# Fitting a helical minibinder to a C-deglycosylation enzyme

A loop tryptophan, flanked by a valine and a glutamate, was the landmark of this site on the beta subunit of a bacterial C-deglycosylation enzyme. A 67-residue minibinder was modelled against it with two helices. All structures and outcomes here came from computation, not from experiment.

Target sequence: MFENFLIREDSLRNDRRDGEVVGFSLAARNANYRGVYLSLHNGYYLEVDGVDYPVSAQTFEINGKPPRGFDEIRTAVWEHWDYDDEGILHVAAPGGLAPGKHTIRFQQSVLAAYGYQPTDEEWVKNPPKPGSGAGSDKAPQIMTYTLTLTEEEH

Starting binder: QSEREREERQEMILLYIRVGIQQIVDEYEEERMAEGLGRMTSEELQEYGRELYEELYAMLEELYRNQ

Modelled complex:
């Protein structure tokens, strides 16, 4: 499976805006080894230390552009996420995460890549939400990572 | 048929087209690699996807109009 491939282990860090910690981020890789049109990237199931961070708290930074919410990404129809590029997943979380180890449960959702090739009308009409558990026997699994947050900038 | 049902069907068709375009592009890249042509650049991928969509959307619009 691609779980060790999907998150760069040294990438977990807090996001700062005007000196305040407004959330955290990590570098995510594309599960599709051919790349994918960005508008098919449906967001993440993300749980950190038992706390769920819904897609509405997630923004994605790729292709030299500022982070965008997944509602905006769905309109980036022909923009492409190349197979060898890392995207930065930003998560709104006032105060961020404490330094040290965190347990992250993580599922990338891409509508047309591995695990989401629709084979019936129901999947096309109602694409699976990240973390729903619904789908074909090729749906991506929720993977568990242990990542360490280090404070690099003070 | 209601306006809501028409909008839902169009949204479903447009999603299916985008999924289909991804599959078409994946197959074309496989053919290119088998022929030694290399991967398309990001710019080429964006243009190719847009061209495919415009062709399929034109076909969809013609079919919808003739319903």
């Amino acid at each position: 499976m691609f779980e060790n491939f999907l998150i760069r282990e040294d990438s977990l860090r807090n996001d700062r805006r005007d000196g305040e910690v407004v959330g955290f981020s990590l570098a995510a890789r594309n599960a599709n080894y051919r790349g994918v049109y960005l508008s098919l990237h449906n967001g993440y199931y993300l749980e950190v230390d038992g706390v769920d961070y819904p897609v509405s708290a997630q923004t994605f930074e790729i292709n030299g552009k500022p982070p965008r919410g997944f509602d905006e990404i769905r309109t980036a129809v022909w923009e492409h996420w190349d197979y060898d590029d890392e995207g930065i997943l930003h998560v709104a979380a006032p105060g961020g995460l404490a330094p040290g180890k965190h347990t992250i449960r993580f599922q990338q959702s891409v509508l047309a890549a591995y695990g989401y090739q629709p084979t019936d009308e129901e999947w096309v009409k109602n694409p699976p939400k990240p973390g729903s558990g619904a789908g074909s026997d090729k749906a991506p699994q929720i993977m568990t990572y242990t990542l360490t947050l280090t404070e690099e900038e003070h | 048929q209601s306006e809501r049902e028409r909008e839902e069907r169009q949204e479903m068709i447009l999603l299916y087209i985008r999924v289909g375009i991804q599959q078409i592009v994946d197959e074309y890249e496989e053919e290119r690699m088998a022929e030694g042509l290399g991967r398309m650049t990001s710019e080429e991928l964006q243009e190719y996807g847009r061209e495919l969509y415009e062709e399929l959307y034109a076909m969809l619009e013609e079919l919808y109009r003739n319903q």

Each trial made substitutions in the parent, the best design up to that point. Residues belong to the binder unless identified as the target's.

## The middle of helix 1

In trial 1, predicted binding fell sharply with R18E+D26W. R18 had hydrogen-bonded to target S39, while D26 had lain against target R34 and made a backbone hydrogen bond with it. The variant could not be placed reliably, and either the charge reversal or the bulky indole may have been responsible.

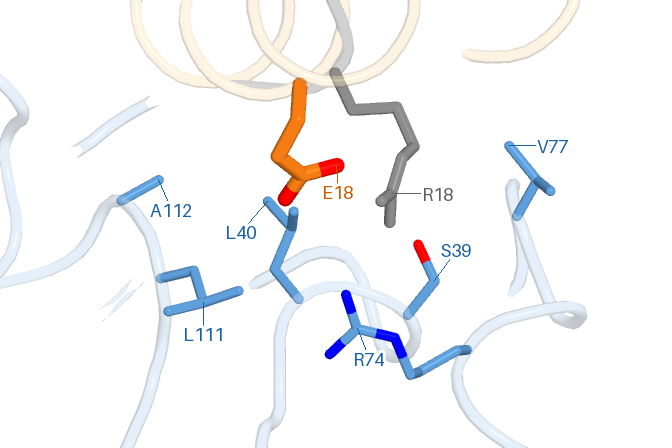
R18E is overlaid on the parent's pose near target S39, R74 and V77, with the old side chain gray, the new one orange and target residues blue. Each close-up shows one of several predicted models, with close polar atoms joined by dashes; only those that persist from model to model count as bonds in the text.

The Q22F variant of trial 2 was expected to bind far more weakly than the parent. Q22 had hydrogen-bonded to the backbone of target G35 and Y37 and nestled against target V36, Y37, L40 and A112. A phenyl ring is larger and cannot make those bonds, which may be why no convincing complex emerged.

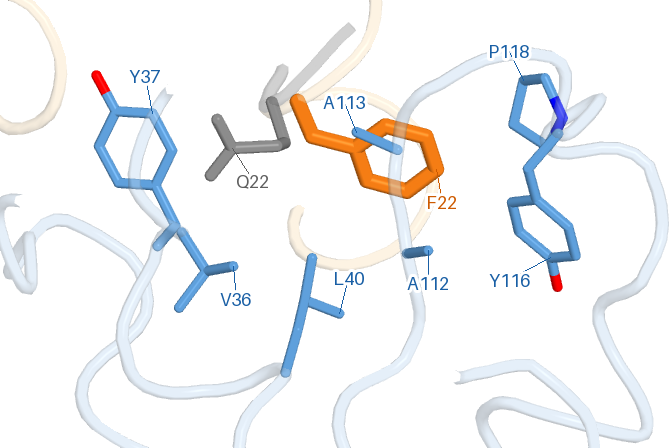
Q22F is shown among target V36, Y37, L40 and A112.

## The connecting loop and helix 2

In trial 3, R39Y+Q46E appeared to boost computed binding greatly. R39 had rested on target Y83, whereas Y39 lay against target R34 and hydrogen-bonded to it. Q46 had touched target W78 and E79; E46 kept the latter contact and added a hydrogen bond to the backbone of target H80. Removing a positive charge near a target arginine may have helped, as may either new bond. Both substitutions were carried forward.

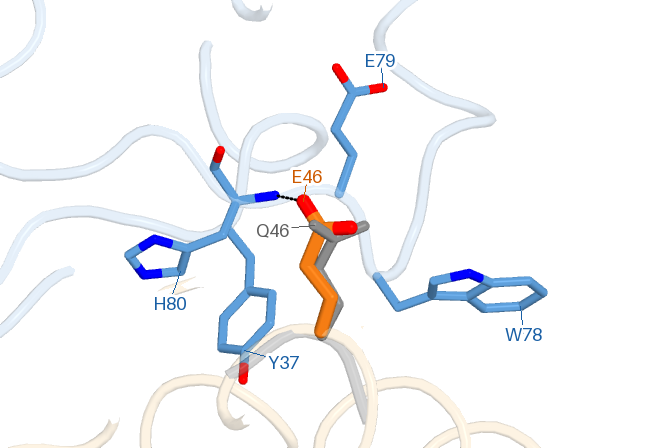
Q46E is shown beside target W78, E79 and H80.

Trial 4 flagged E46P+G49M+R50E for a large predicted affinity loss. In the parent, E46 had bonded to the backbone of target H80, G49 had grazed target Y37 and W78, and R50 had leaned on that tryptophan. The variant had no dependable pose. Proline can disrupt a helix, and methionine may not have fitted where glycine sat.

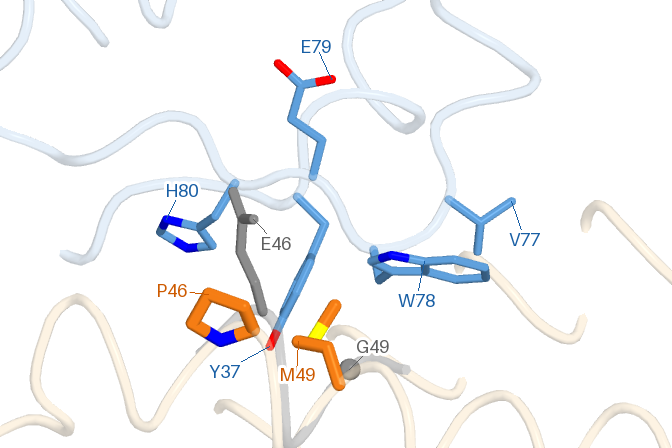
E46P and G49M are overlaid on the parent's pose near target Y37, W78 and H80.

The modelled effect of E46L+R50L in trial 5 was a large reduction in binding. Both leucines touched target W78, but position 46 lost its contact with target E79 and its bond to target H80. Several helix 1 contacts also disappeared. Hydrophobic contact with the tryptophan was apparently no replacement for the polar arrangement.

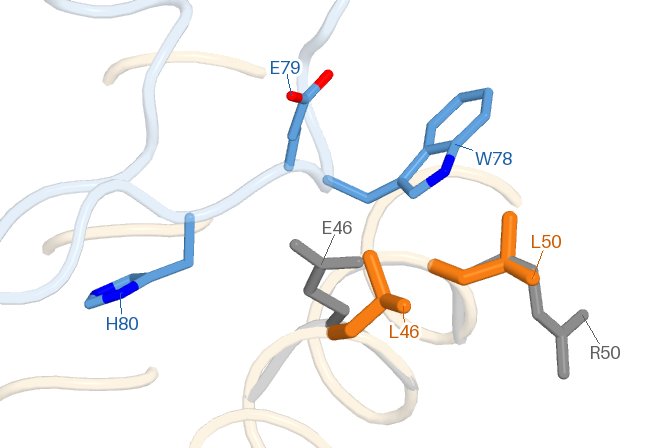
E46L and R50L are shown with target W78, E79 and H80.

## Along the length of helix 1

With Q23E+E30H in trial 6, predicted binding dropped steeply. Q23 had touched target Q117. E30 had formed a salt bridge with target R34 and both packed against and hydrogen-bonded to target Y114. Neither replacement held a steady contact, and histidine lacks the negative charge that suits an arginine partner.

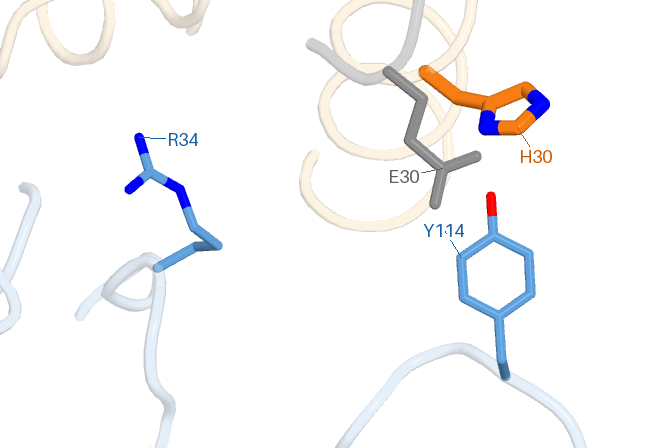
E30H is shown beside target R34 and Y114.

The E8R variant of trial 7 was expected to bind much more weakly. Neither side chain engaged the target consistently. Packing shifted at R18, V19 and Q22, but the contacts offered no clear explanation.

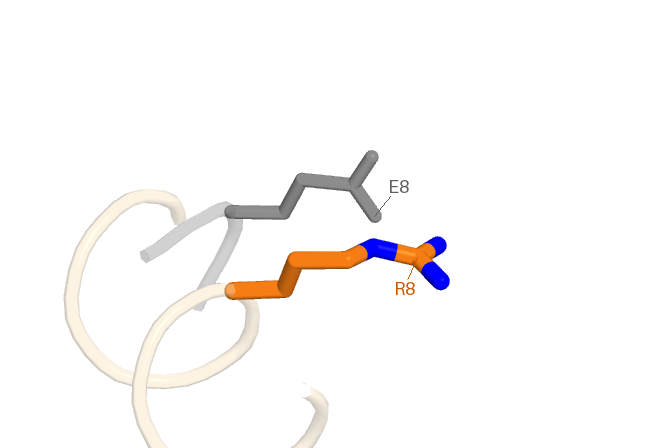
E8R is shown with no target residue close enough to draw.

In trial 8, V19L appeared to improve computed binding. Valine had touched target A112 and P118, while leucine reached target L111, P118, W123 and V124. The longer side chain probably filled this hydrophobic patch better, and it joined the parent.

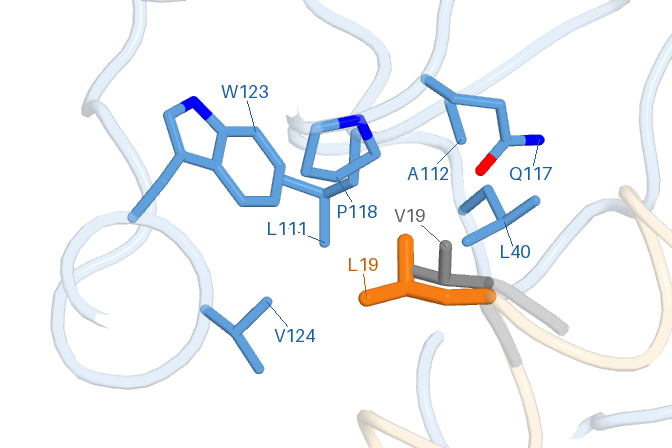
V19L is shown among target L111, A112, P118, W123 and V124.

## Both helices and the target's charged patches

Trial 9 flagged Q10E+S42K+Y53E for a predicted affinity gain. Position 10 had no steady partner before or after. On helix 2, S42 had hydrogen-bonded to target D82; K42 lay against that aspartate, formed a salt bridge with target D85, and hydrogen-bonded to target N63 and the backbone of target H80. E53 kept the tyrosine's contact with target V77 but not with target W78. Lysine's reach and charge plausibly suited this acidic patch, although it was never tested alone. All three substitutions were kept.

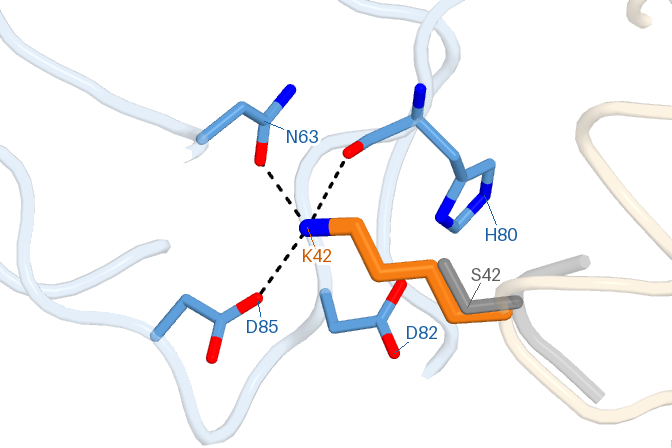
S42K is shown with target N63, H80, D82 and D85.

The modelled effect of I17R in trial 10 was a large reduction in binding. On helix 1, I17 had packed against target V77, whereas arginine found no lasting partner. A long, charged side chain seemed poorly matched to that nonpolar spot.

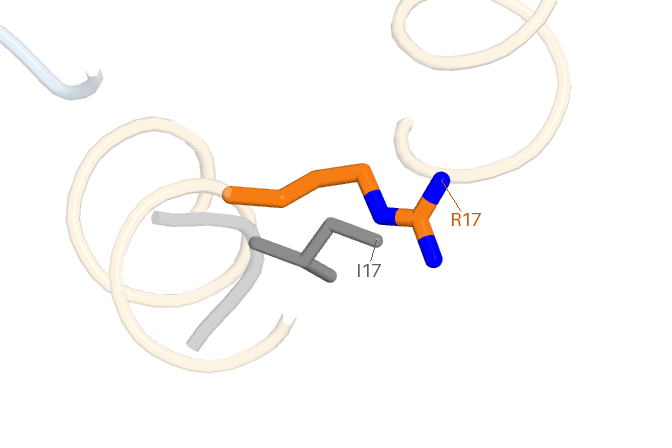
I17R is shown with the parent overlaid on the new pose and no target residue close enough to draw.

In trial 11, E30W sent predicted binding far down. E30 had linked target R34 and Y114, and the variant could not be docked with confidence. Together with the contacts lost by H30, this suggested that the position needed its carboxylate more than a ring.

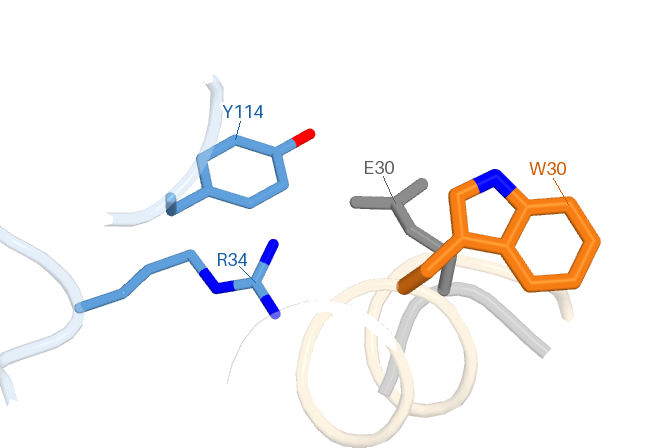
E30W is overlaid on the parent's pose beside target R34 and Y114.

## Around target R74, V77 and W78

The R18A+I21A+E53R variant of trial 12 was expected to bind far less tightly. R18 had contacted target S39 and R74 and bonded to the serine's backbone; A18 touched only target L40. I21 had covered target Y37 and V77, but A21 merely brushed the tyrosine. R53 reached both of those residues and bonded to the valine's backbone. Neither that gain nor relief of the like-charge pairing between R18 and target R74 seemed to offset the lost contacts.

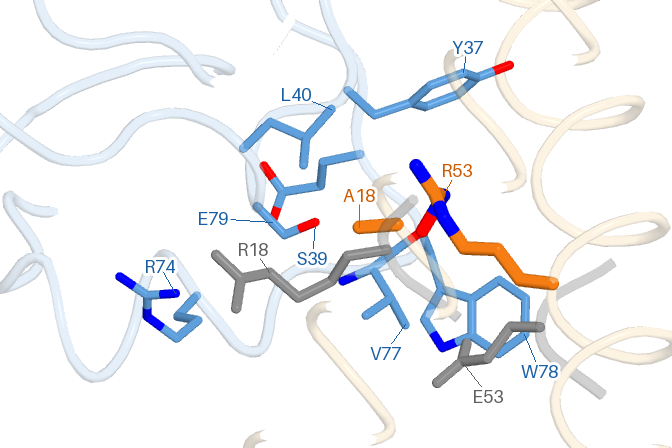
R18A and E53R are shown with target Y37, S39, L40, R74 and V77.

Trial 13 flagged E11M+E46F for a large computed affinity loss. E11 had formed a salt bridge with target R74, and E46 had lain along target W78, E79 and H80, bonding to the histidine's backbone. Nonpolar side chains could not reproduce those polar links, which may explain the lack of a reliable pose.

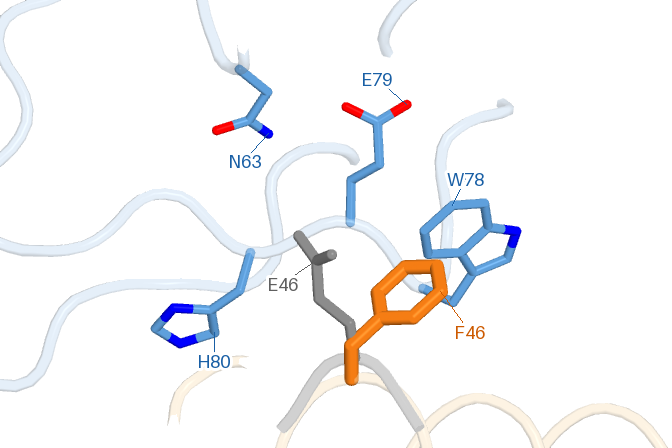
E46F is overlaid on the parent's pose near target W78, E79 and H80.

The predicted effect of L14Q in trial 14 was a reduction in binding. L14 had rested on target T75, while glutamine only skimmed target V77, and I21 lost its own contact with that valine. A nonpolar side chain appeared to fit better here.

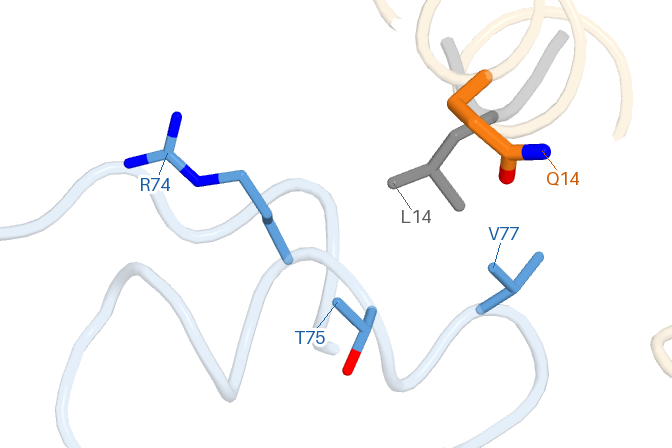
L14Q is shown beside target R74, T75 and V77.

Modelled binding fell heavily with L14Y+E46P in trial 15. The pair removed the leucine touching target T75 and the glutamate bonded to target H80, leaving no trustworthy pose. As in trial 4, proline may have distorted helix 2, though tyrosine's bulk could also have contributed.

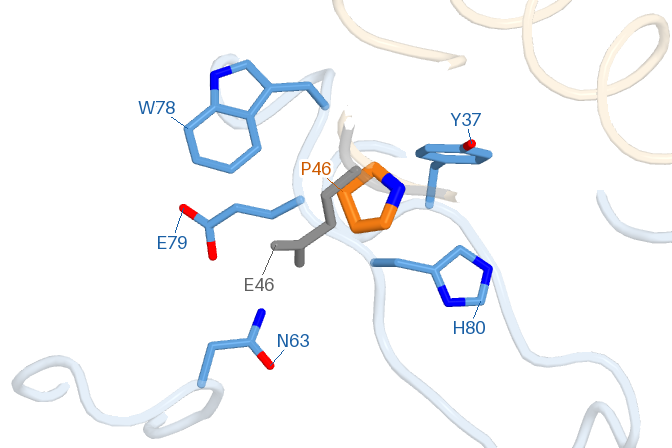
E46P is overlaid on the parent's pose near target W78, E79 and H80.

## Around target R34 and Y37

The I17L+E29A variant of trial 16 was expected to bind much more weakly. I17 had touched target V77, and E29 had formed a salt bridge with target R34; neither replacement kept a stable contact. The binder shifted, separating Y39 from target R34 and undoing the packing of L45 against target Y37. Altered branching, lost charge or both could have been the cause.

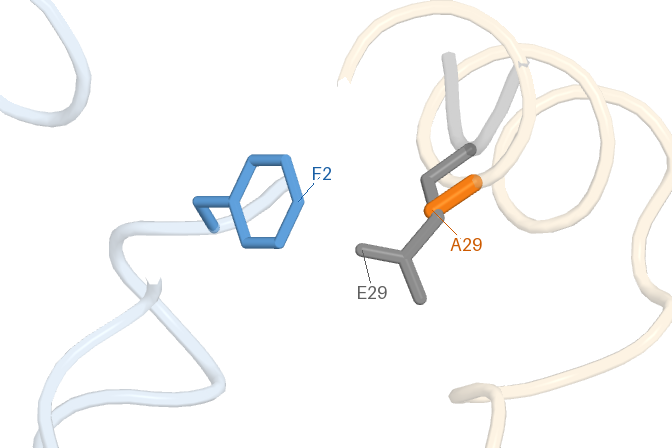
E29A is shown near target F2, with the parent overlaid on the new pose.

In trial 17, Q22E+E46G+G49E appeared to compromise computed binding severely. Q22 and E46 had bonded to the backbone of target Y37 and H80, respectively, and G49 had sat just within reach of target Y37 and W78. No credible pose was found. Charges in confined spaces and a helix-loosening glycine were all plausible liabilities.

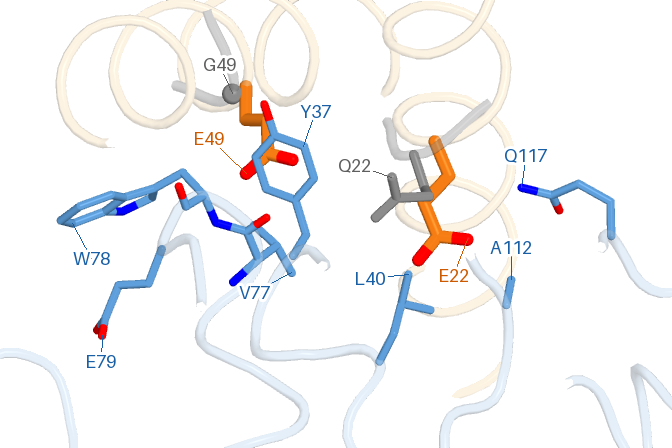
Q22E and G49E are overlaid on the parent's pose near target Y37, L40 and W78.

## The whole interface

The best design came from trial 9 and carried Q10E+V19L+R39Y+S42K+Q46E+Y53E. It was predicted to bind far better than the starting binder, with a confidently modelled interface.

Final binder: QSEREREEREEMILLYIRLGIQQIVDEYEEERMAEGLGYMTKEELEEYGRELEEELYAMLEELYRNQ

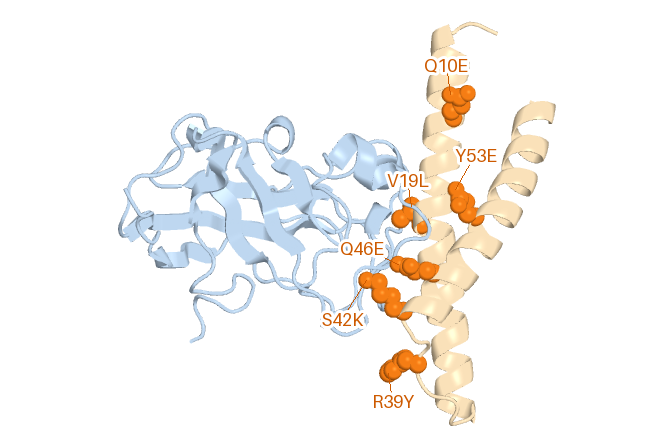
The final complex is shown with the target pale blue, the binder pale orange and side chains that differ from the start as orange spheres.

On helix 1, the predictions favored aliphatic side chains: L14 against target T75, I17 against target V77, and L19 against target P118 and V124. They also favored Q22 for bonding to the backbone of target Y37, and E30 for pairing with target R34 and Y114. Single substitutions supported each of these preferences.

Evidence from combined substitutions was less specific. It pointed to E29 and Y39 around target R34, E11 opposite target R74, R18 at target S39, and I21 over target Y37 and V77. On helix 2, it favored a long cation at position 42, near target D82 and D85, and a glutamate at 46 to bond with the backbone of target H80.

The predictions disfavored aromatic rings at 22 and 30, polar replacements at 14 and 17, and, for unclear reasons, arginine at 8. Every variant that put proline, glycine or a hydrophobic residue at 46, or enlarged G49, also fared poorly, though each carried other substitutions too.